The target is a PD-(D/E)XK nuclease family protein from Bacillaceae, or possibly one domain of it. Its site spans helices, loops and strands, and the binder is a nanobody.

Target sequence: MAEEVLTEVPFTLKVEREHSLYSLITANPADKHPFFLKGTIDLIYKKNGTWTIVDYKTDRAKQVEDYEKLQAFYRSQLSFYKYAWEELTGEIVTRDLLYFLEPNKIIAN

Starting nanobody: QVQLQESGGGLVQAGGSLRLSCAASGNTFSFIRSGWYRQAPGKEREFVAAISENGRTAYADSVKGRFTISRDNAKNTVYLQMNSLKPEDTAVYYCASGFWLYWGQGTQVTVSS

Predicted complex (target, then binder):
């Protein structure tokens, strides 16, 4: 049983040039300004003392053989979600799950 | 691009110790959020330990008090000190960084009874 469950958690995240995730936002090495990202975490829950993010996807799971490609595509998004949660709360996210509603498949990372 | 390389695995008797290392290269941000996961044959990969950008740590209940994660930014390396090893700790250990965006290839740890 999850200790705590939150859905549709909005965030605004400032990403400084020095941050490890900065290069995922821009490929231009001359960029030095911070970026401000806004988003919403679909579901986050706490179990056994750590947080798990769940992200639901509806439209990219038509082909079962494409799941590894879809995981790679969404991996950077989930990194920003984890960063946002840890900045907001000070608590570490240790797991993420991509849940493809069609064909009802879960990819854990 | 960040590339991670684990080392320090091997065969050890129960009750023994090992120290795993994870060296980061490419984009230099070894002081970023990092962690260790493990996977035994036929089981799901499980969380072991993590260290945040500001030095906070988290551990799986099964390893608390026995394992310690640490980071050396000057060497671009994250460590996992594993003490009081049990046969149940036998697994391939993976390091992860960049909020789990980057993963290493894994290092085998085998604990004999």
């Amino acid at each position: 049983m999850a200790e705590e469950v939150l859905t549709e958690v909005p965030f605004t995240l400032k990403v400084e040039r020095e941050h490890s995730l900065y290069s995922l936002i821009t490929a231009n090495p001359a960029d030095k300004h911070p970026f401000f990202l806004k988003g919403t975490i679909d579901l986050i829950y706490k179990k056994n003392g750590t947080w798990t993010i769940v992200d639901y996807k509806t439209d990219r799971a038509k082909q079962v053989e494409d799941y590894e490609k879809l995981q790679a595509f969404y991996r950077s998004q989930l990194s920003f979600y984890k960063y946002a949660w840890e900045e907001l709360t000070g608590e570490i996210v240790t797991r993420d799950l991509l849940y493809f509603l069609e064909p009802n498949k879960i990819i854990a990372n | 691009q960040v590339q991670l390389q684990e080392s320090g695995g091997g065969l050890v008797q129960a009750g023994g110790s090992l120290r795993l290392s994870c060296a980061a290269s490419g984009n230099t941000f070894s002081f970023i959020r990092s962690g260790w996961y493990r996977q035994a044959p036929g089981k799901e990969r499980e969380f072991v330990a993590a260290i945040s950008e500001n030095g906070r740590t988290a551990y799986a209940d099964s390893v608390k008090g026995r394992f310690t994660i640490s980071r050396d930014n000057a060497k671009n390396t994250v460590y996992l000190q594993m003490n009081s090893l049990k046969p149940e700790d036998t697994a391939v250990y993976y390091c992860a960084s960049g909020f789990w965006l980057y993963w290493g290839q894994g290092t085998q740890v085998t604990v004999s009874s």

The site includes the target's stretch from E18 to L24, a helical face from R75 to E86, and a loop and strand from G90 to R95. Residues are numbered sequentially along each chain, not by an antibody scheme. All structures and outcomes here are computed predictions, with no binding measured.

What happens with I32H and R33K in CDR1? Binder I32 rests against target S20, while R33 forms a salt bridge with target E86, touches I92 and hydrogen-bonds to the V93 backbone.

Result: The pair is expected to hurt, so the starting nanobody remains the working design. The variant cannot be placed reliably on the target. Lysine keeps the charge but may not reproduce arginine's spread of hydrogen bonds, though I32H could also be responsible.

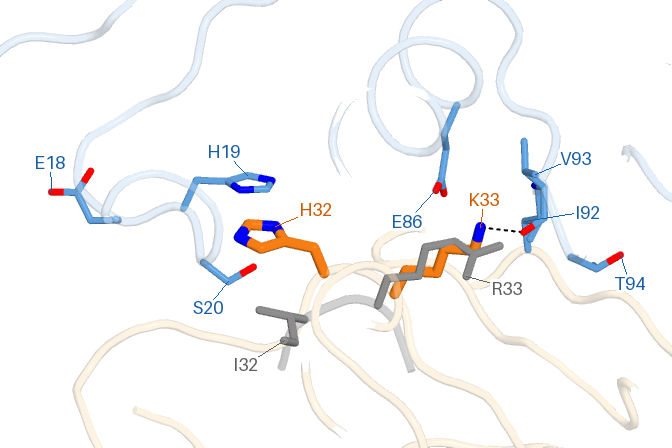
R33K and I32H near target S20, E86 and V93, with old side chains gray, new ones orange and target residues blue. The close-ups each come from a single predicted structure, whose polar contacts are dashed; a bond that most other predictions lack is treated as absent in the text.

How does the binder fare with R33I and T57E? R33 pairs with target E86, and T57 in CDR2 just grazes target I92.

Result: These edits are expected to hurt, and no dependable binding arrangement emerges. Removing a positive charge and adding a negative one plausibly suits the acidic surface around target E86 poorly.

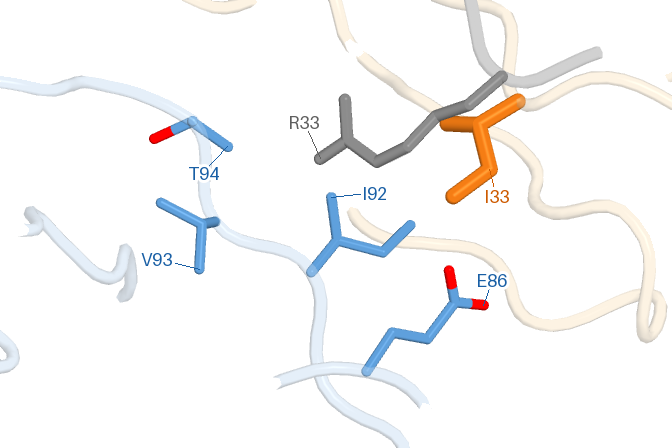
R33I beside target E86, I92, V93 and T94.

What if R33I comes with R56E and L101E? Besides R33's link to target E86, this alters R56 in CDR2, which hydrogen-bonds to the target's G90 backbone, and L101 in CDR3, which lies against target L24 and R75.

Result: The combination is expected to hurt. Its position on the target is uncertain, and the strong shift toward negative charge is one possible cause.

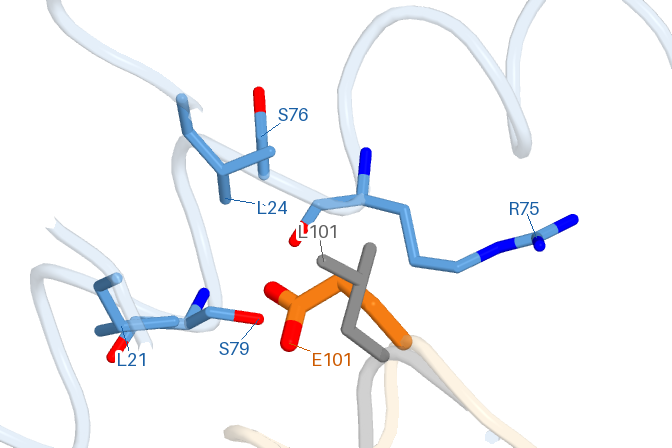
L101E laid onto the earlier design's pose, near target L24, R75 and S79.

What do A50P, T57P and L101D do together? Binder A50 sits against target I92, T57 brushes the same residue, and L101 meets target L24 and R75.

Result: They are expected to hurt, leaving no trustworthy contacts to inspect. Prolines remove backbone hydrogen-bond donors and may distort CDR2, while aspartate gives up leucine's nonpolar surface.

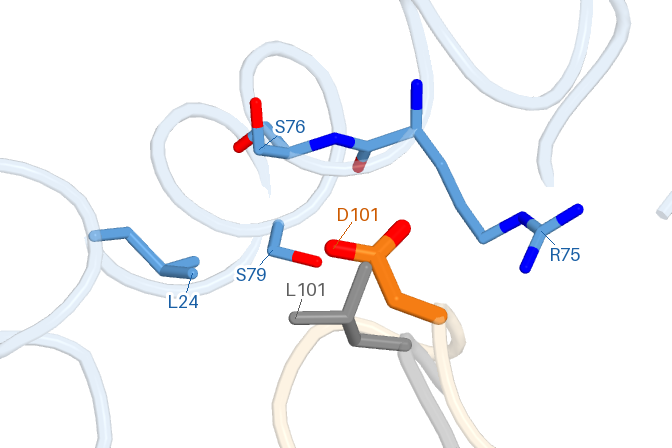
L101D overlaid on the earlier design's pose, with target L24, R75, S76 and S79.

How about F29G with T57S? F29 in CDR1 leans on target S20, and T57 has only its glancing contact with target I92.

Result: Little change is expected, and the working design stays. G29 skims target E18 and S20, S57 still grazes I92, and binder R33 loses its close packing against target E86. Neither the ring at 29 nor the methyl group at 57 seems essential.

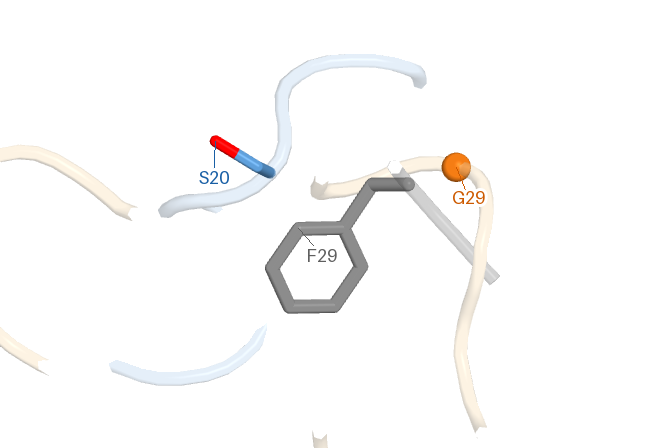
F29G next to target S20.

What follows from F29H, S52M and F99S? F29 touches target S20, and S52 in CDR2 touches target I92. F99 in CDR3 nestles among target H19, L21, S79, K82, Y83 and E86, with its backbone hydrogen-bonded to S79 and K82.

Result: This variant is expected to hurt and has no well-defined placement. Serine is probably too small to fill the pocket around position 99, although the other edits may contribute.

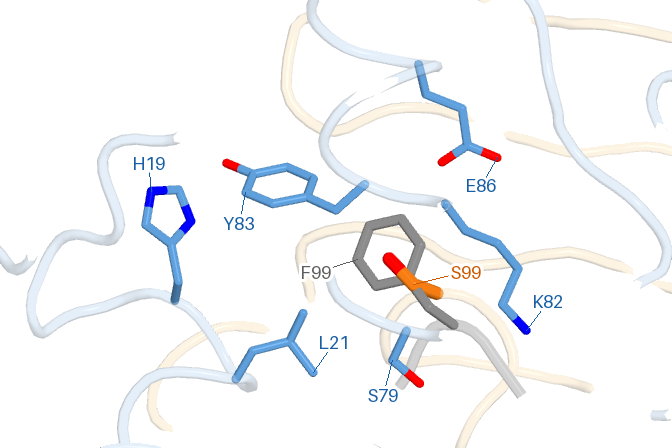
F99S among target H19, L21, S79, K82, Y83 and E86.

What is the effect of I32V and R33K? I32 contacts target S20, while R33 reaches target E86, I92 and the V93 backbone.

Result: Although conservative, the edits are expected to hurt, and the binding geometry is unresolved. Both variants containing R33K fare poorly, suggesting that charge alone cannot replace arginine here, but both also alter position 32.

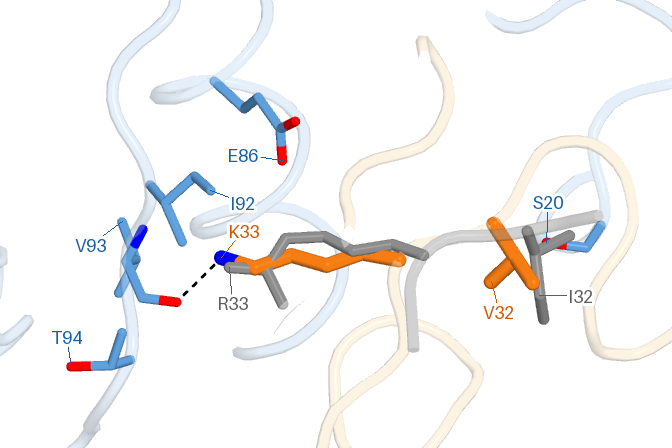
R33K and I32V with target S20, E86, I92 and V93.

Where do I32N and F99G lead? I32 lies by target S20, and F99 fills the pocket between target H19 and the helix bearing K82 and Y83.

Result: The change is expected to hurt, with no reliable complex predicted. Glycine would empty the pocket and loosen CDR3, a likely explanation that cannot be separated from I32N.

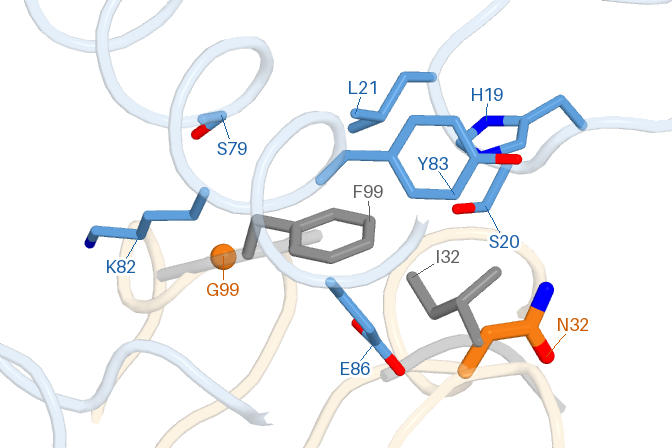
F99G and I32N near target H19, S20, K82 and Y83.

What comes of W100V and L101Q in CDR3? W100 rests on target K82, and L101 on target L24 and R75.

Result: The pair is expected neither to help nor to hurt, and is not kept. The variant's placement is uncertain, so contacts cannot explain this apparent tolerance.

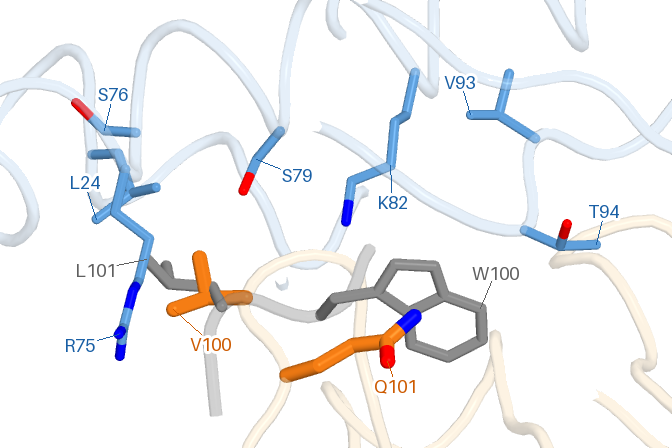
W100V and L101Q near target L24, R75 and K82.

How do I32Q, F99Y and L101Y affect the interface? I32 touches target S20, F99 occupies the pocket by target H19 and Y83, and L101 contacts target L24 and R75.

Result: Together they are expected to help, and all three enter the working design. Y99 stays in the pocket and hydrogen-bonds to target H19. Y101 lies against target R75 and N109 and hydrogen-bonds to D96, while Q32 has no consistent partner. In CDR2, N54 gains a hydrogen bond and R56 a salt bridge to target E87, and binder E53 no longer sits near that like charge, though R56 loses its bond to target G90. The added polar contacts may explain the gain, but no single edit can be credited.

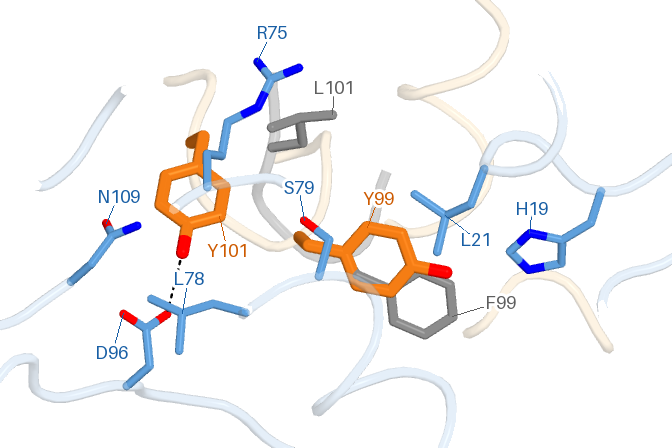
F99Y and L101Y with target H19, R75, D96 and N109.

What happens with N54H, R56M and Y99L? N54 and R56 both engage target E87, and Y99 sits in the pocket, bonded to target H19.

Result: The set is expected to hurt badly, and no credible placement is found. Methionine cannot form the salt bridge, and leucine lacks both the ring and the hydroxyl of tyrosine, so two parts of the interface may weaken at once.

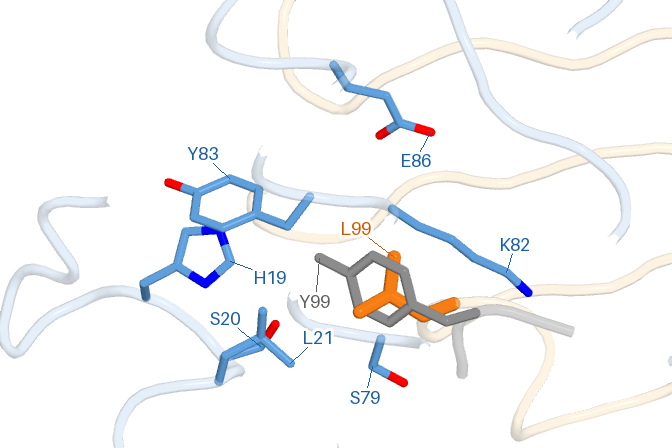
Y99L amid target H19, L21, K82 and Y83.

And with F29P and Y99R? F29 contacts target S20, while Y99 is surrounded by target H19, L21, S79, K82 and Y83.

Result: These edits are expected to hurt greatly, leaving the contacts uncertain. A flexible, positive arginine is probably a poor substitute for a ring beside target K82, and proline may also disturb CDR1.

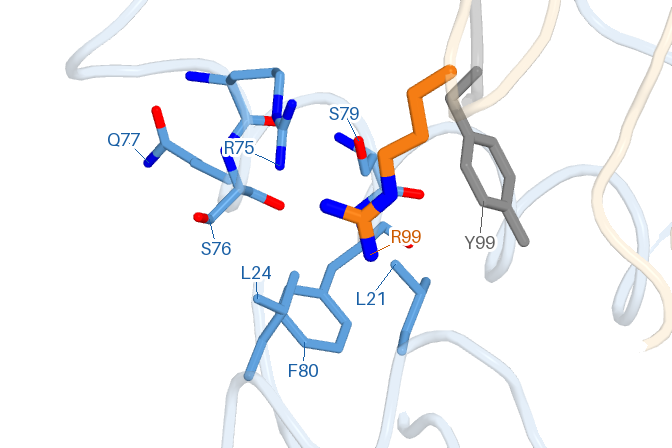
Y99R laid onto the earlier design's pose, with target L21, L24, R75 and S79.

What do F29H, W100Y and Y101E bring? F29 touches target S20. W100 now meets target T94 and hydrogen-bonds with V93 and N109, while Y101 contacts target R75, N109 and D96.

Result: No clear difference is expected, so the working design is unchanged. H29 keeps the contact with target S20, and Y100 only brushes its surroundings. E101 lies against target R75 and hydrogen-bonds to S79, and binder R56 gains a bond to the target's E86 backbone. The new contacts may offset those lost.

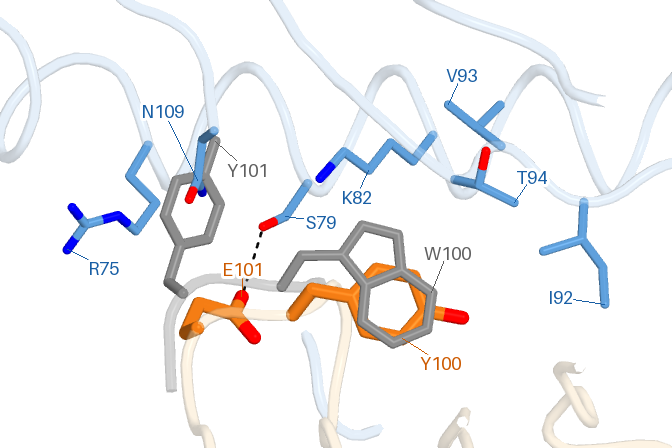
W100Y and Y101E near target R75, S79, V93 and N109.

How does the design respond to S30K, S52R and Y102F? S30 in CDR1 has no regular target contact, S52 touches target I92, and Y102 in CDR3 grazes target R75.

Result: The variant is expected to help and becomes the working design. R52 reaches target E86, while K30 and F102 make no lasting contact. Binder N54 and R56 lose their bonds to target E87, and A50 leaves target I92. A long, positive side chain beside E86 is a plausible source of the gain, though it is not tested alone.

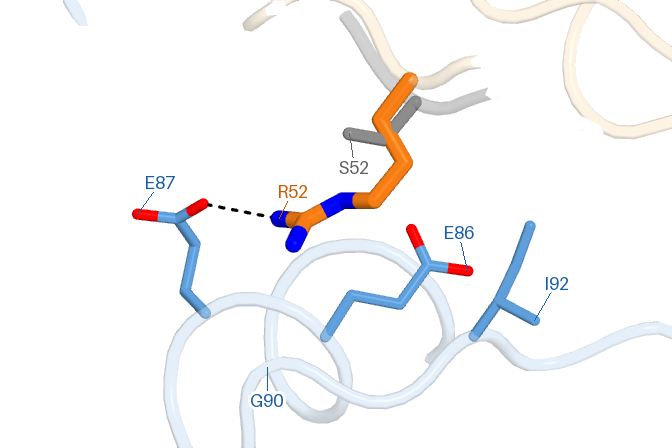
S52R with target E86, E87, G90 and I92.

What about R56F with Y99F? R56 now only skims target G90, and Y99 fills its pocket with a backbone hydrogen bond to target K82.

Result: This pair is expected to hurt severely. F56 finds no stable partner, and binder E53 loses its contacts with target H19. F99 still fills the pocket, its backbone bonded to target S79. Losing the hydroxyl or the positive charge may matter, but the contacts do not fully explain so large a drop.

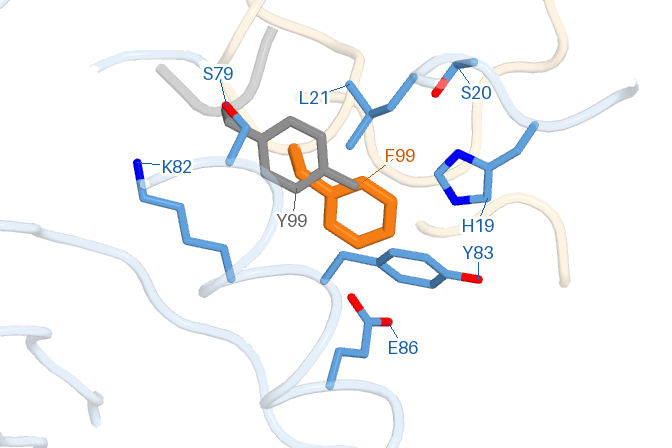
Y99F among target H19, S79, K82, Y83 and E86.

What is the effect of F31L and A58V? F31 in CDR1 makes no consistent target contact, and A58 in CDR2 sits against target I92.

Result: The edits are expected to help, and both are carried forward. V58 keeps the contact with target I92, and L31 still has no steady partner. The binder shifts, bringing framework F47 onto target I92, E44 into a salt bridge with target R95, and F29 onto target S20, while E53 leaves target H19. Valine may cover I92 more snugly, though L31 could act indirectly through loop shape.

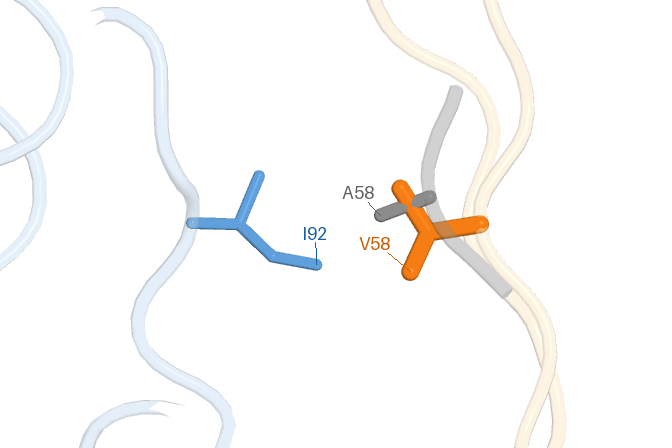
A58V beside target I92.

Where do W100L and Y101H take the design? W100 rests on target K82 and hydrogen-bonds to the V93 backbone. Y101 lies along target L24, R75 and S76, with its backbone bonded to R75 and S79.

Result: They are expected to hurt and are dropped. The binder shifts, with L100 touching target R75 and H101 touching R75 and N109. Binder R33 regains contacts with target I92 and V93, but R52 loses a salt bridge to target E86. The smaller side chains may hold CDR3 less well, and leucine cannot donate tryptophan's hydrogen bond.

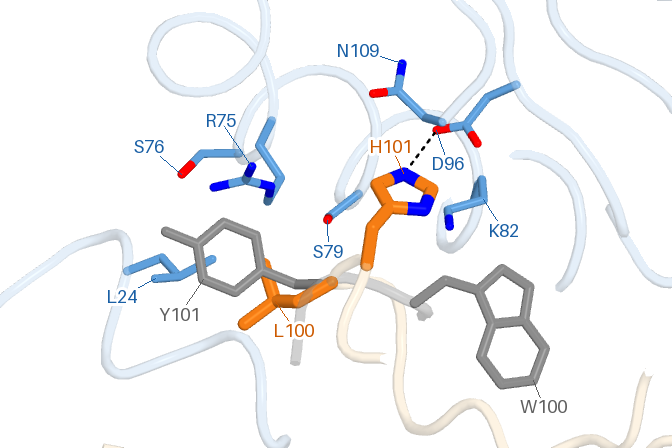
Y101H and W100L near target L24, R75, K82 and N109.

What happens when R33I is paired with S34V? R33 forms a salt bridge with target E86, and its CDR1 neighbor S34 has no regular target contact.

Result: The pair is expected to help and joins the working design. I33 settles against target I92, while V34 makes no lasting contact. Binder Q32 gains contacts with target H19 and S20, and Q1 hydrogen-bonds to target S23, as binder F29 and R52 leave target S20 and I92, respectively. The earlier variants with R33I lack R52, so its pairing with target E86 may be what frees position 33 to be nonpolar. The accompanying edits also differ, however.

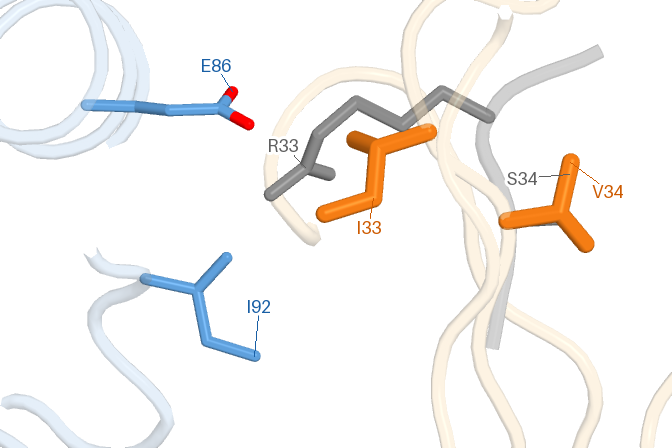
R33I and S34V with target E86 and I92.

This working design is the best overall and is predicted to be far better than the start. It carries S30K, F31L, I32Q, R33I, S34V, S52R, A58V, F99Y, L101Y and Y102F.

Final sequence: QVQLQESGGGLVQAGGSLRLSCAASGNTFKLQIVGWYRQAPGKEREFVAAIRENGRTVYADSVKGRFTISRDNAKNTVYLQMNSLKPEDTAVYYCASGYWYFWGQGTQVTVSS

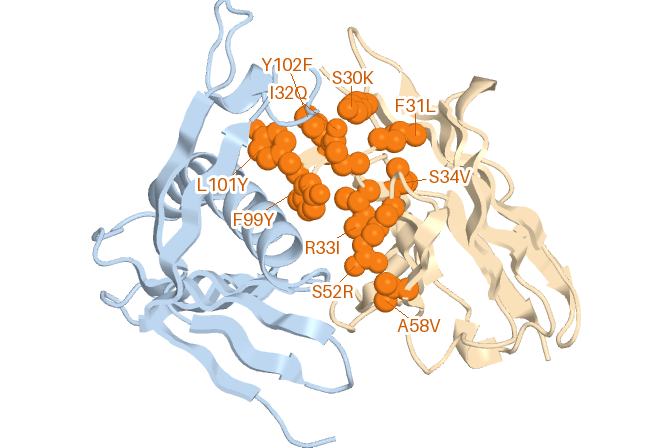
The final complex, with the target pale blue, the binder pale orange and side chains that differ from the start as orange spheres.

What does this target want from a binder? The predictions favor an aromatic ring at binder position 99, preferably tyrosine, in the pocket formed by target H19, S79, K82, Y83 and E86. Beside it, W100 reaches target K82 and the V93 backbone, and Y101 covers target L24, R75 and S76, although these two positions tolerate some replacements.

They also favor an arginine facing target E86, supplied from position 33 or 52, and nonpolar side chains around target I92, here I33, F47 and V58. Polar contacts complete the edges: binder Q32 with target S20, Y37 with the target's T94 backbone, and E44 with target R95.

The predictions disfavor small, aliphatic or charged residues at 99, removing R33 with no other arginine to meet target E86, and prolines or added acidic residues in CDR2. Because every variant combines edits, these preferences are inferences about individual positions.